Biochemist: The target is a MIP18 family-like domain-containing protein from Companilactobacillus: MDDKIMIIKNHLSEVIDPDMELDIINLGLIYDIELNQDICNIKMTMPTRSCQFGESITQNVIKAVEKIDFVSKCNLEMVWTPVWTKERMSKIARMTLGV

The starting design is an 81-residue minibinder: NPDPPMSAEQVAEKIREMAEQIRKTMEQFAEMFKEVEESGSEDREERRKELEEDLKEYKKVMAKHAKRQLPRWARALAAGQ

Computed backbone of the complex, before any changes:
């Protein structure tokens, strides 16, 4: 396991989706995390393409990752395939939202 | 942009729904603990510890969710007055 990837995930769990009031890790919005030396490449999605908070969430993702001492830059790519569904949510998130 | 205004009755319904979901989830945990105890499994203690960690995590996540959600409903109520 890459301990650095776990650290990145822990920082990403600080980012909250303001519509659902849950963190983006529990919501299953992070599709890929790649660390290439000190550059972190993230693929993420949103529950809908028209989410009004998309820009603020992406800014918060970049901030959370770039706080990490071994990361000099975070590249964020919004992806829409595969389509996000609630099956991507953690068990805990589903219990919290009752879905 | 703020949430749409809500009446006192709408806020009460949201709070009742959240409380009911918490109650149902706690019942689900109680049943899972019962199943572990009744299993006769050699790994019973480890399964119990994992379930205890899940419950602790659920309580933490749910508490943070409620702390964010309740003020949001309170603001919606104030906007509807």
């Amino acid at each position: 396991m890459d301990d650095k990837i776990m650290i990145i995930k822990n920082h990403l769990s600080e980012v909250i989706d303001p519509d659902m009031e849950l963190d983006i890790i529990n919501l299953g919005l992070i599709y890929d995390i790649e660390l290439n030396q000190d550059i972190c490449n993230i693929k993420m999605t949103m529950p809908t393409r028209s989410c009004q908070f998309g820009e603020s969430i992406t800014q918060n993702v970049i901030k959370a990752v770039e706080k990490i001492d071994f990361v000099s830059k975070c590249n964020l790519e919004m992806v829409w395939t595969p389509v996000w569904t609630k099956e991507r949510m953690s068990k805990i998130a589903r219990m919290t939202l009752g879905v | 942009n703020p949430d749409p205004p809500m009446s006192a009755e709408q806020v009460a319904e949201k709070i009742r729904e959240m409380a009911e979901q918490i109650r149902k989830t706690m019942e689900q945990f109680a049943e899972m603990f019962k199943e572990v105890e009744e299993s006769g499994s050699e790994d019973r203690e480890e399964r119990r510890k994992e379930l205890e960690e899940d419950l602790k995590e659920y309580k933490k996540v749910m508490a943070k969710h409620a702390k964010r959600q309740l003020p949001r409903w309170a603001r919606a109520l104030a906007a509807g007055q």

Where do they meet?

Structural biologist: On the binder's first helix, Q21, T25 and F29 gather around target M95. On its second, E57, Y58, V61 and M62 cover target I92, M95 and T96, while H65, R68 and R72 face the target's acidic loop, I16 to E21. All structures and binding outcomes here are computed, not measured.

Biochemist: Is Y58F with H65R likely to strengthen binding?

Structural biologist: No, it probably weakens it greatly. Binder Y58 rests on target I92 and M95, and H65 hydrogen-bonds to the backbone of target M20 and E21. The variant loses a hydroxyl and trades a compact ring for a long cation. It has no reliable placement, so I can't apportion blame.

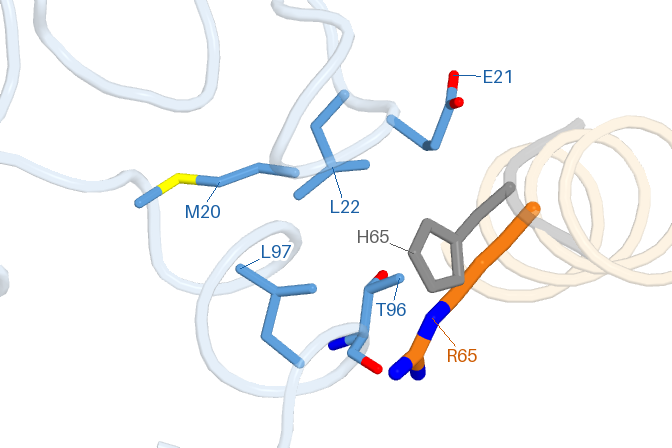
H65R near target M20, E21 and T96, overlaid on the earlier pose, with the old side chain gray, the new orange and target residues blue. Only one of the repeated predictions is pictured each time, with dashes for its possible hydrogen bonds; the text counts only contacts that most of the models share.

Biochemist: Suppose E57H, Y58V and R72K were introduced. What would happen?

Structural biologist: Binding would probably weaken sharply, and the docking becomes uncertain. Binder E57 and Y58 both touch target I92, which valine may be too short to reach. Lysine keeps the charge of R72 but lacks the guanidinium that pairs with target D19 and E21.

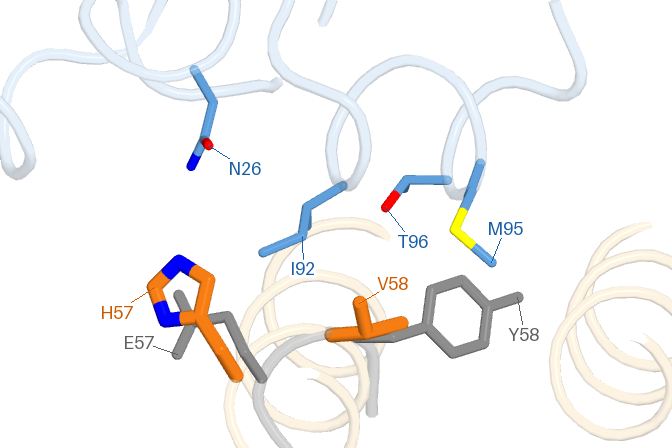
Y58V and E57H beside target I92, M95 and T96.

Biochemist: Do Y58F and V61T make a better binder?

Structural biologist: No, a far worse one in the prediction, with no settled arrangement. Binder V61 lies against target I92 and T96. Threonine has a similar shape but brings a hydroxyl into a greasy contact, a plausible cost that I can't separate from Y58F.

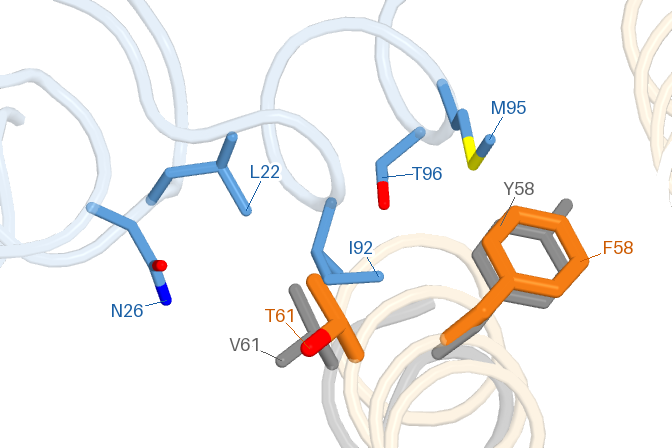
V61T and Y58F near target I92, M95 and T96.

Biochemist: Is the Q21K, E57N, R68L variant predicted to bind more strongly?

Structural biologist: No, it appears to bind much more weakly, and its position is unclear. Binder Q21 hydrogen-bonds to the backbone of target M95, which lysine may not reproduce. Asparagine shortens the reach toward target I92, and leucine removes a positive charge beside target I16 and E21.

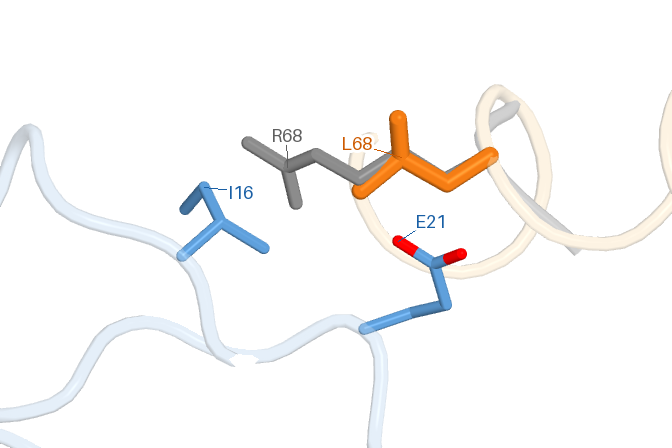
R68L beside target I16 and E21, overlaid on the earlier pose.

Biochemist: Is the R68F, R72N variant a stronger binder?

Structural biologist: No, it's predicted to be far weaker, without a dependable complex. Both arginines facing the acidic loop go at once. Neither replacement can form the salt bridges that binder R72 makes with target D19 and E21.

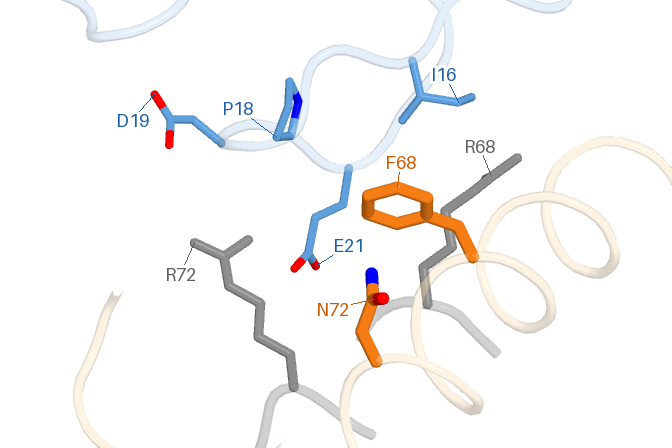
R68F and R72N near target I16, P18, D19 and E21.

Biochemist: Were the binder to carry Y58F and R72H, how would it fare?

Structural biologist: Likely much worse than the running best, with no trustworthy fit. Histidine is shorter than arginine and mostly neutral, so it seems poorly suited to target D19 and E21. Y58F recurs in these losses, but always with another mutation.

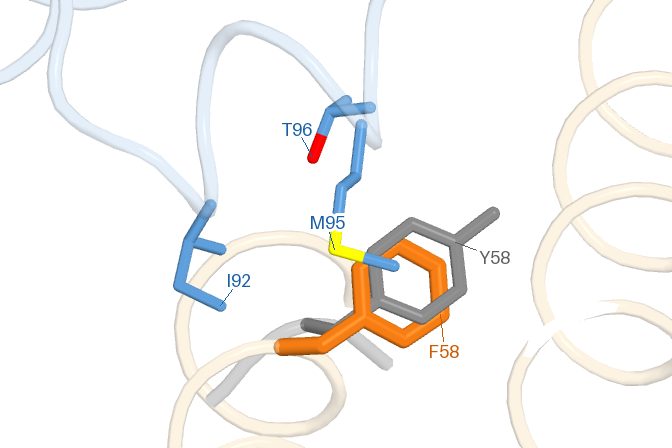
Y58F beside target I92, M95 and T96.

Biochemist: Is M62H with R72N likely to strengthen binding?

Structural biologist: No, it probably weakens it severely, and no convincing complex emerges. Binder M62 lays a flexible, nonpolar chain against target T96, and histidine is stiffer and more polar. R72N again removes charge from beside the acidic loop.

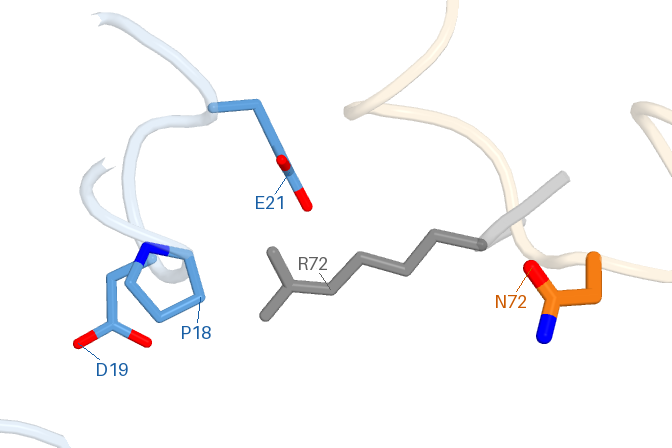
R72N near target P18, D19 and E21, overlaid on the earlier pose.

Biochemist: Suppose we introduced E57Q, M62R and G80A?

Structural biologist: Binding would probably fall steeply, with the placement unresolved, so the starting design remains the running best. Binder G80 makes no lasting contact, and E57Q preserves the length beside target I92. I suspect the charge replacing methionine against target T96, though nothing isolates it.

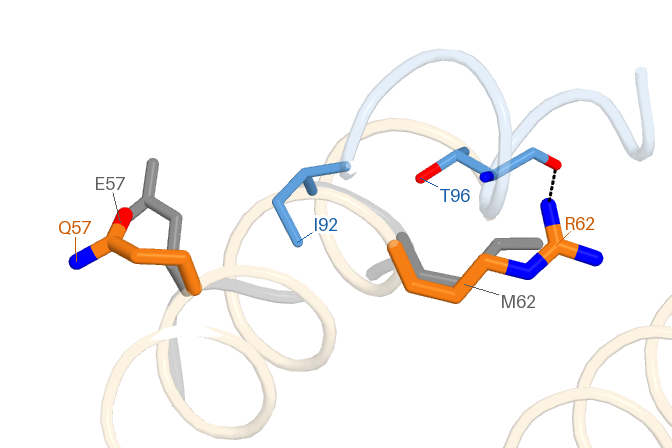
M62R and E57Q beside target I92 and T96.

Biochemist: Do T25V and Y58W make a better binder?

Structural biologist: Yes, the prediction improves, and both carry forward. Binder V25 touches target M95 as threonine did, now with a wholly nonpolar side chain. W58 keeps target I92, gives up M95 and gains a hydrogen bond to T96, for which its indole NH is a natural donor. Binder H65 also picks up target L22, while binder D54 loses its salt bridge to target K91. Either mutation could drive the gain.

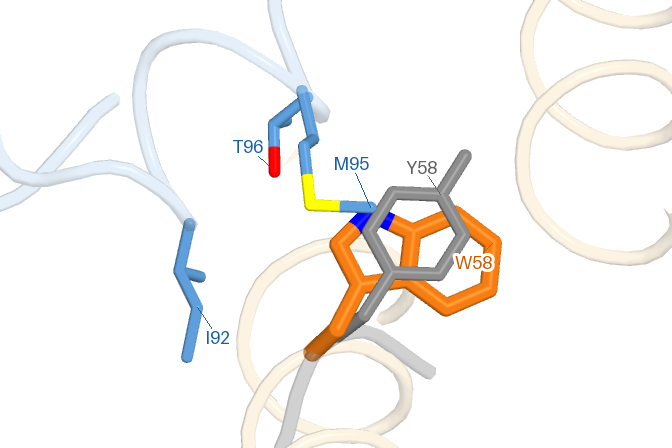
Y58W beside target I92, M95 and T96.

Biochemist: Is the M62A, H65R variant predicted to bind more strongly?

Structural biologist: No, it appears far weaker. Binder R65 keeps the histidine's contacts, but A62 no longer reaches target T96. Binder Q21 slips off target G98, and binder R68 and R72 lose some hold on the loop. The salt bridge to target K91 returns and binder Q69 hydrogen-bonds to target E21, apparently without compensating.

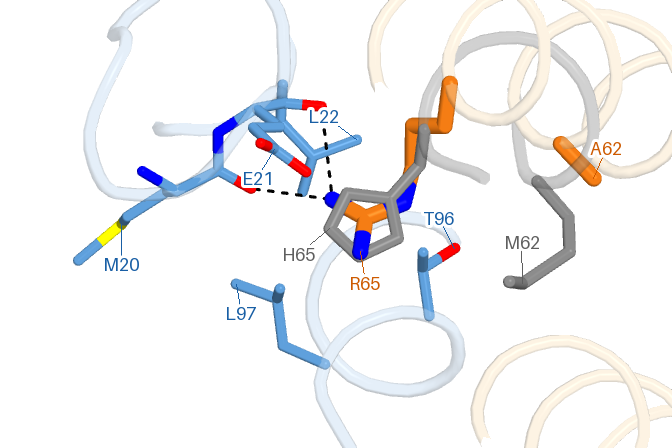
H65R and M62A near target M20, E21 and T96.

Biochemist: Is the Q21N, R68V, Q69Y variant a stronger binder?

Structural biologist: No, it's expected to be much weaker, and its orientation is doubtful. Asparagine keeps the amide of binder Q21 but may fall short of the target M95 backbone. Valine shortens the reach to target I16 and E21, while tyrosine adds bulk where glutamine only grazed that glutamate.

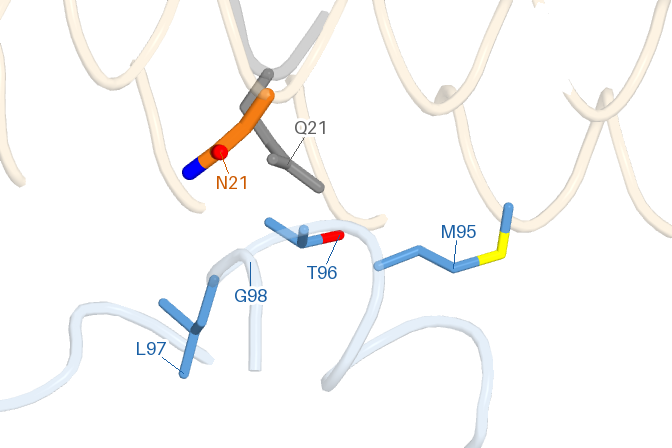
Q21N near target M95 and G98, overlaid on the earlier pose.

Biochemist: Were it to carry E57N and R68E, how would it fare?

Structural biologist: Likely far below the running best, with no clear binding mode. R68E puts a negative charge beside target E21, so repulsion is a reasonable inference. E57N may also loosen the contact with target I92.

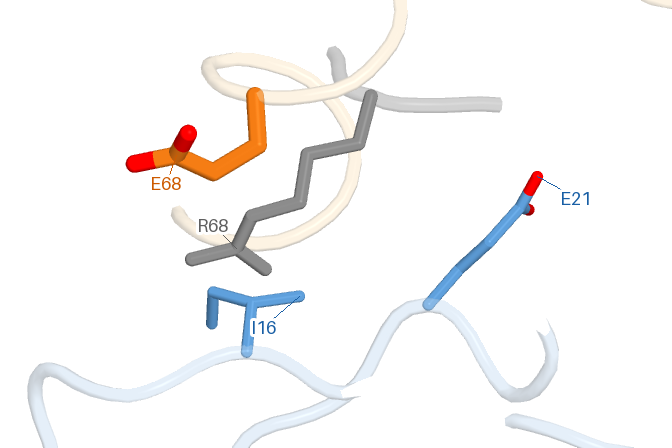
R68E beside target I16 and E21.

Biochemist: Are Q21L, D54Q and Q69N likely to strengthen binding?

Structural biologist: No, they probably weaken it greatly, leaving the geometry uncertain. Binder D54 and Q69 only brush the target in the running best. Q21L is the likelier cause, since leucine's side chain cannot hydrogen-bond to the backbone of target M95.

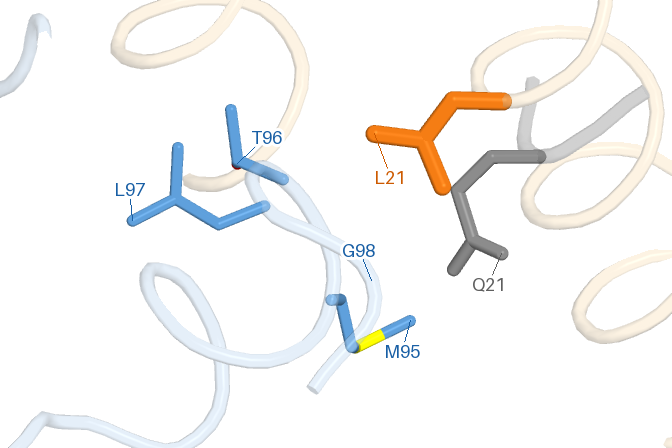
Q21L near target M95 and G98.

Biochemist: Suppose V61A, R68I and R72Y went in together?

Structural biologist: Binding would probably drop sharply, and the binder finds no definite seat. Alanine offers less surface to target I92. The other mutations strip both arginines from the loop, including the one bonded to the backbone of target P18 and D19.

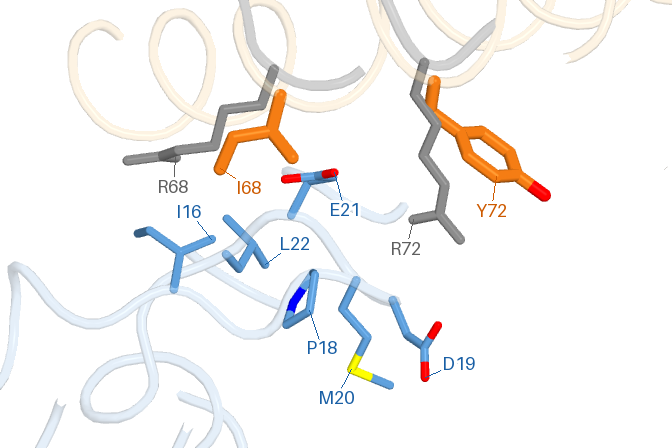
R68I and R72Y near target I16, P18, D19 and E21, overlaid on the earlier pose.

Biochemist: Do Q28E and Q69M make a better binder?

Structural biologist: Yes, by the prediction, and both join the running best. Binder position 28 only skims target M95, before and after. M69 now lies against target E21, which glutamine hardly reached. Even glutamate has methylene groups for a nonpolar chain to cover, which may explain the gain, though Q28E could contribute.

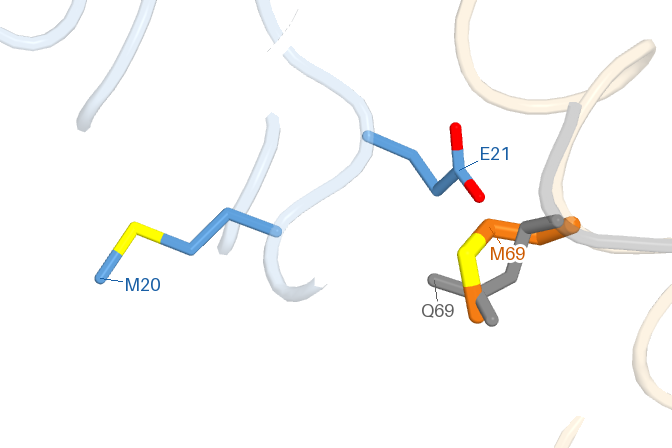
Q69M beside target M20 and E21.

Biochemist: Is the S41G, L51V, K64G variant predicted to bind more strongly?

Structural biologist: Yes, it appears to, and all three are kept. None of these positions holds the target before or after, yet binder R68 gains a salt bridge with target E21. The effect may be indirect, and the contacts don't reveal which mutation produces it.

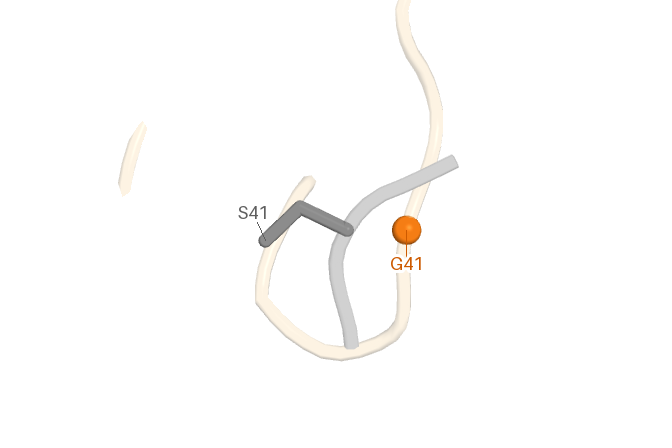
S41G, with no target residue close enough to be drawn.

Biochemist: Is the N1K, V25M variant a stronger binder?

Structural biologist: No, it's predicted to be weaker. Binder N1 grazed target Q52, whereas K1 leans on target F53. M25 touches target M95 just as valine did. Methionine might fit less neatly there, but the contacts don't explain the decline.

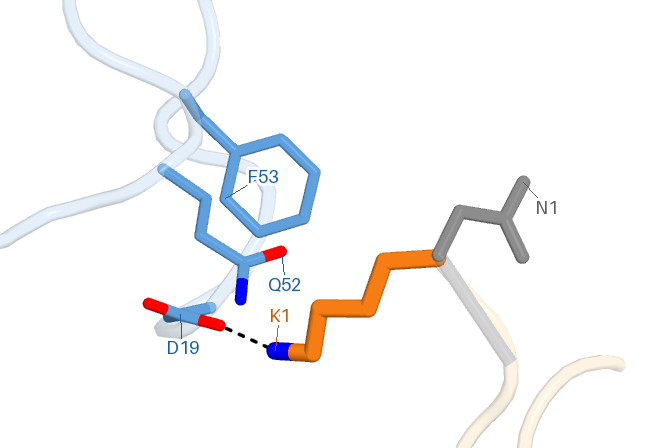
N1K near target D19, Q52 and F53.

Biochemist: Were the binder to carry M32Q, M62V and R72M, how would it fare?

Structural biologist: Likely much worse than the running best. Binder Q32 loses a faint touch on target M95, while V62 still meets target T96. M72 loses both the hydrogen bond to the target P18 backbone and the salt bridge to target E21, and binder H65 lets go of the target M20 backbone. That points toward the missing arginine, without isolating it.

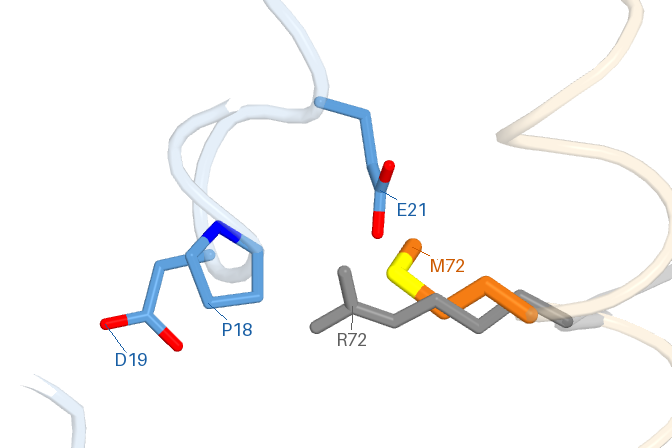
R72M near target P18, D19 and E21.

Biochemist: Which design comes out best overall?

Structural biologist: The one carrying T25V, Q28E, S41G, L51V, Y58W, K64G and Q69M. It is predicted to bind far better than the start, with a confidently modelled interface: NPDPPMSAEQVAEKIREMAEQIRKVMEEFAEMFKEVEESGGEDREERRKEVEEDLKEWKKVMAGHAKRMLPRWARALAAGQ

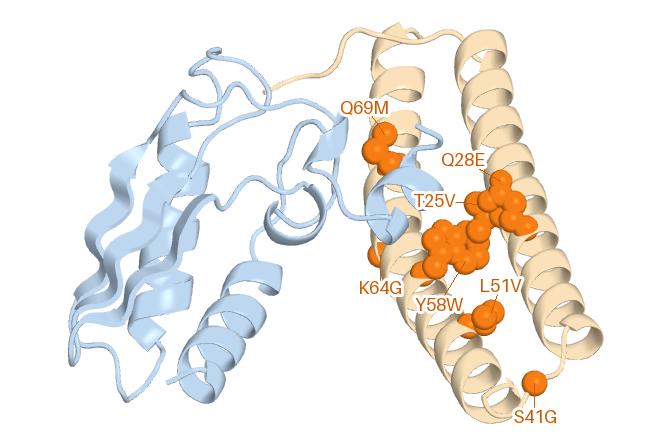
The final complex, with the target pale blue, the binder pale orange and side chains that differ from the start as orange spheres.

Biochemist: So what does this target want from a binder?

Structural biologist: The predictions favor nonpolar cover for its helical patch: binder V25 and F29 on target M95, W58 and V61 on target I92, and M62 on target T96. The tryptophan's hydrogen bond is absent from the final model, so its packing looks the steadier feature. Binder Q21 supplies a long amide for the target M95 backbone.

At the acidic loop, they favor binder H65 bonding to the backbone of target M20 and E21, arginines at 68 and 72 pairing with that glutamate, and M69 lying against it.

They disfavor removing or reversing those charges, replacing binder Q21 or H65, and putting smaller or polar side chains at binder 61 and 62. Because every variant combines mutations, these preferences are inferred from recurring patterns rather than established for any single position.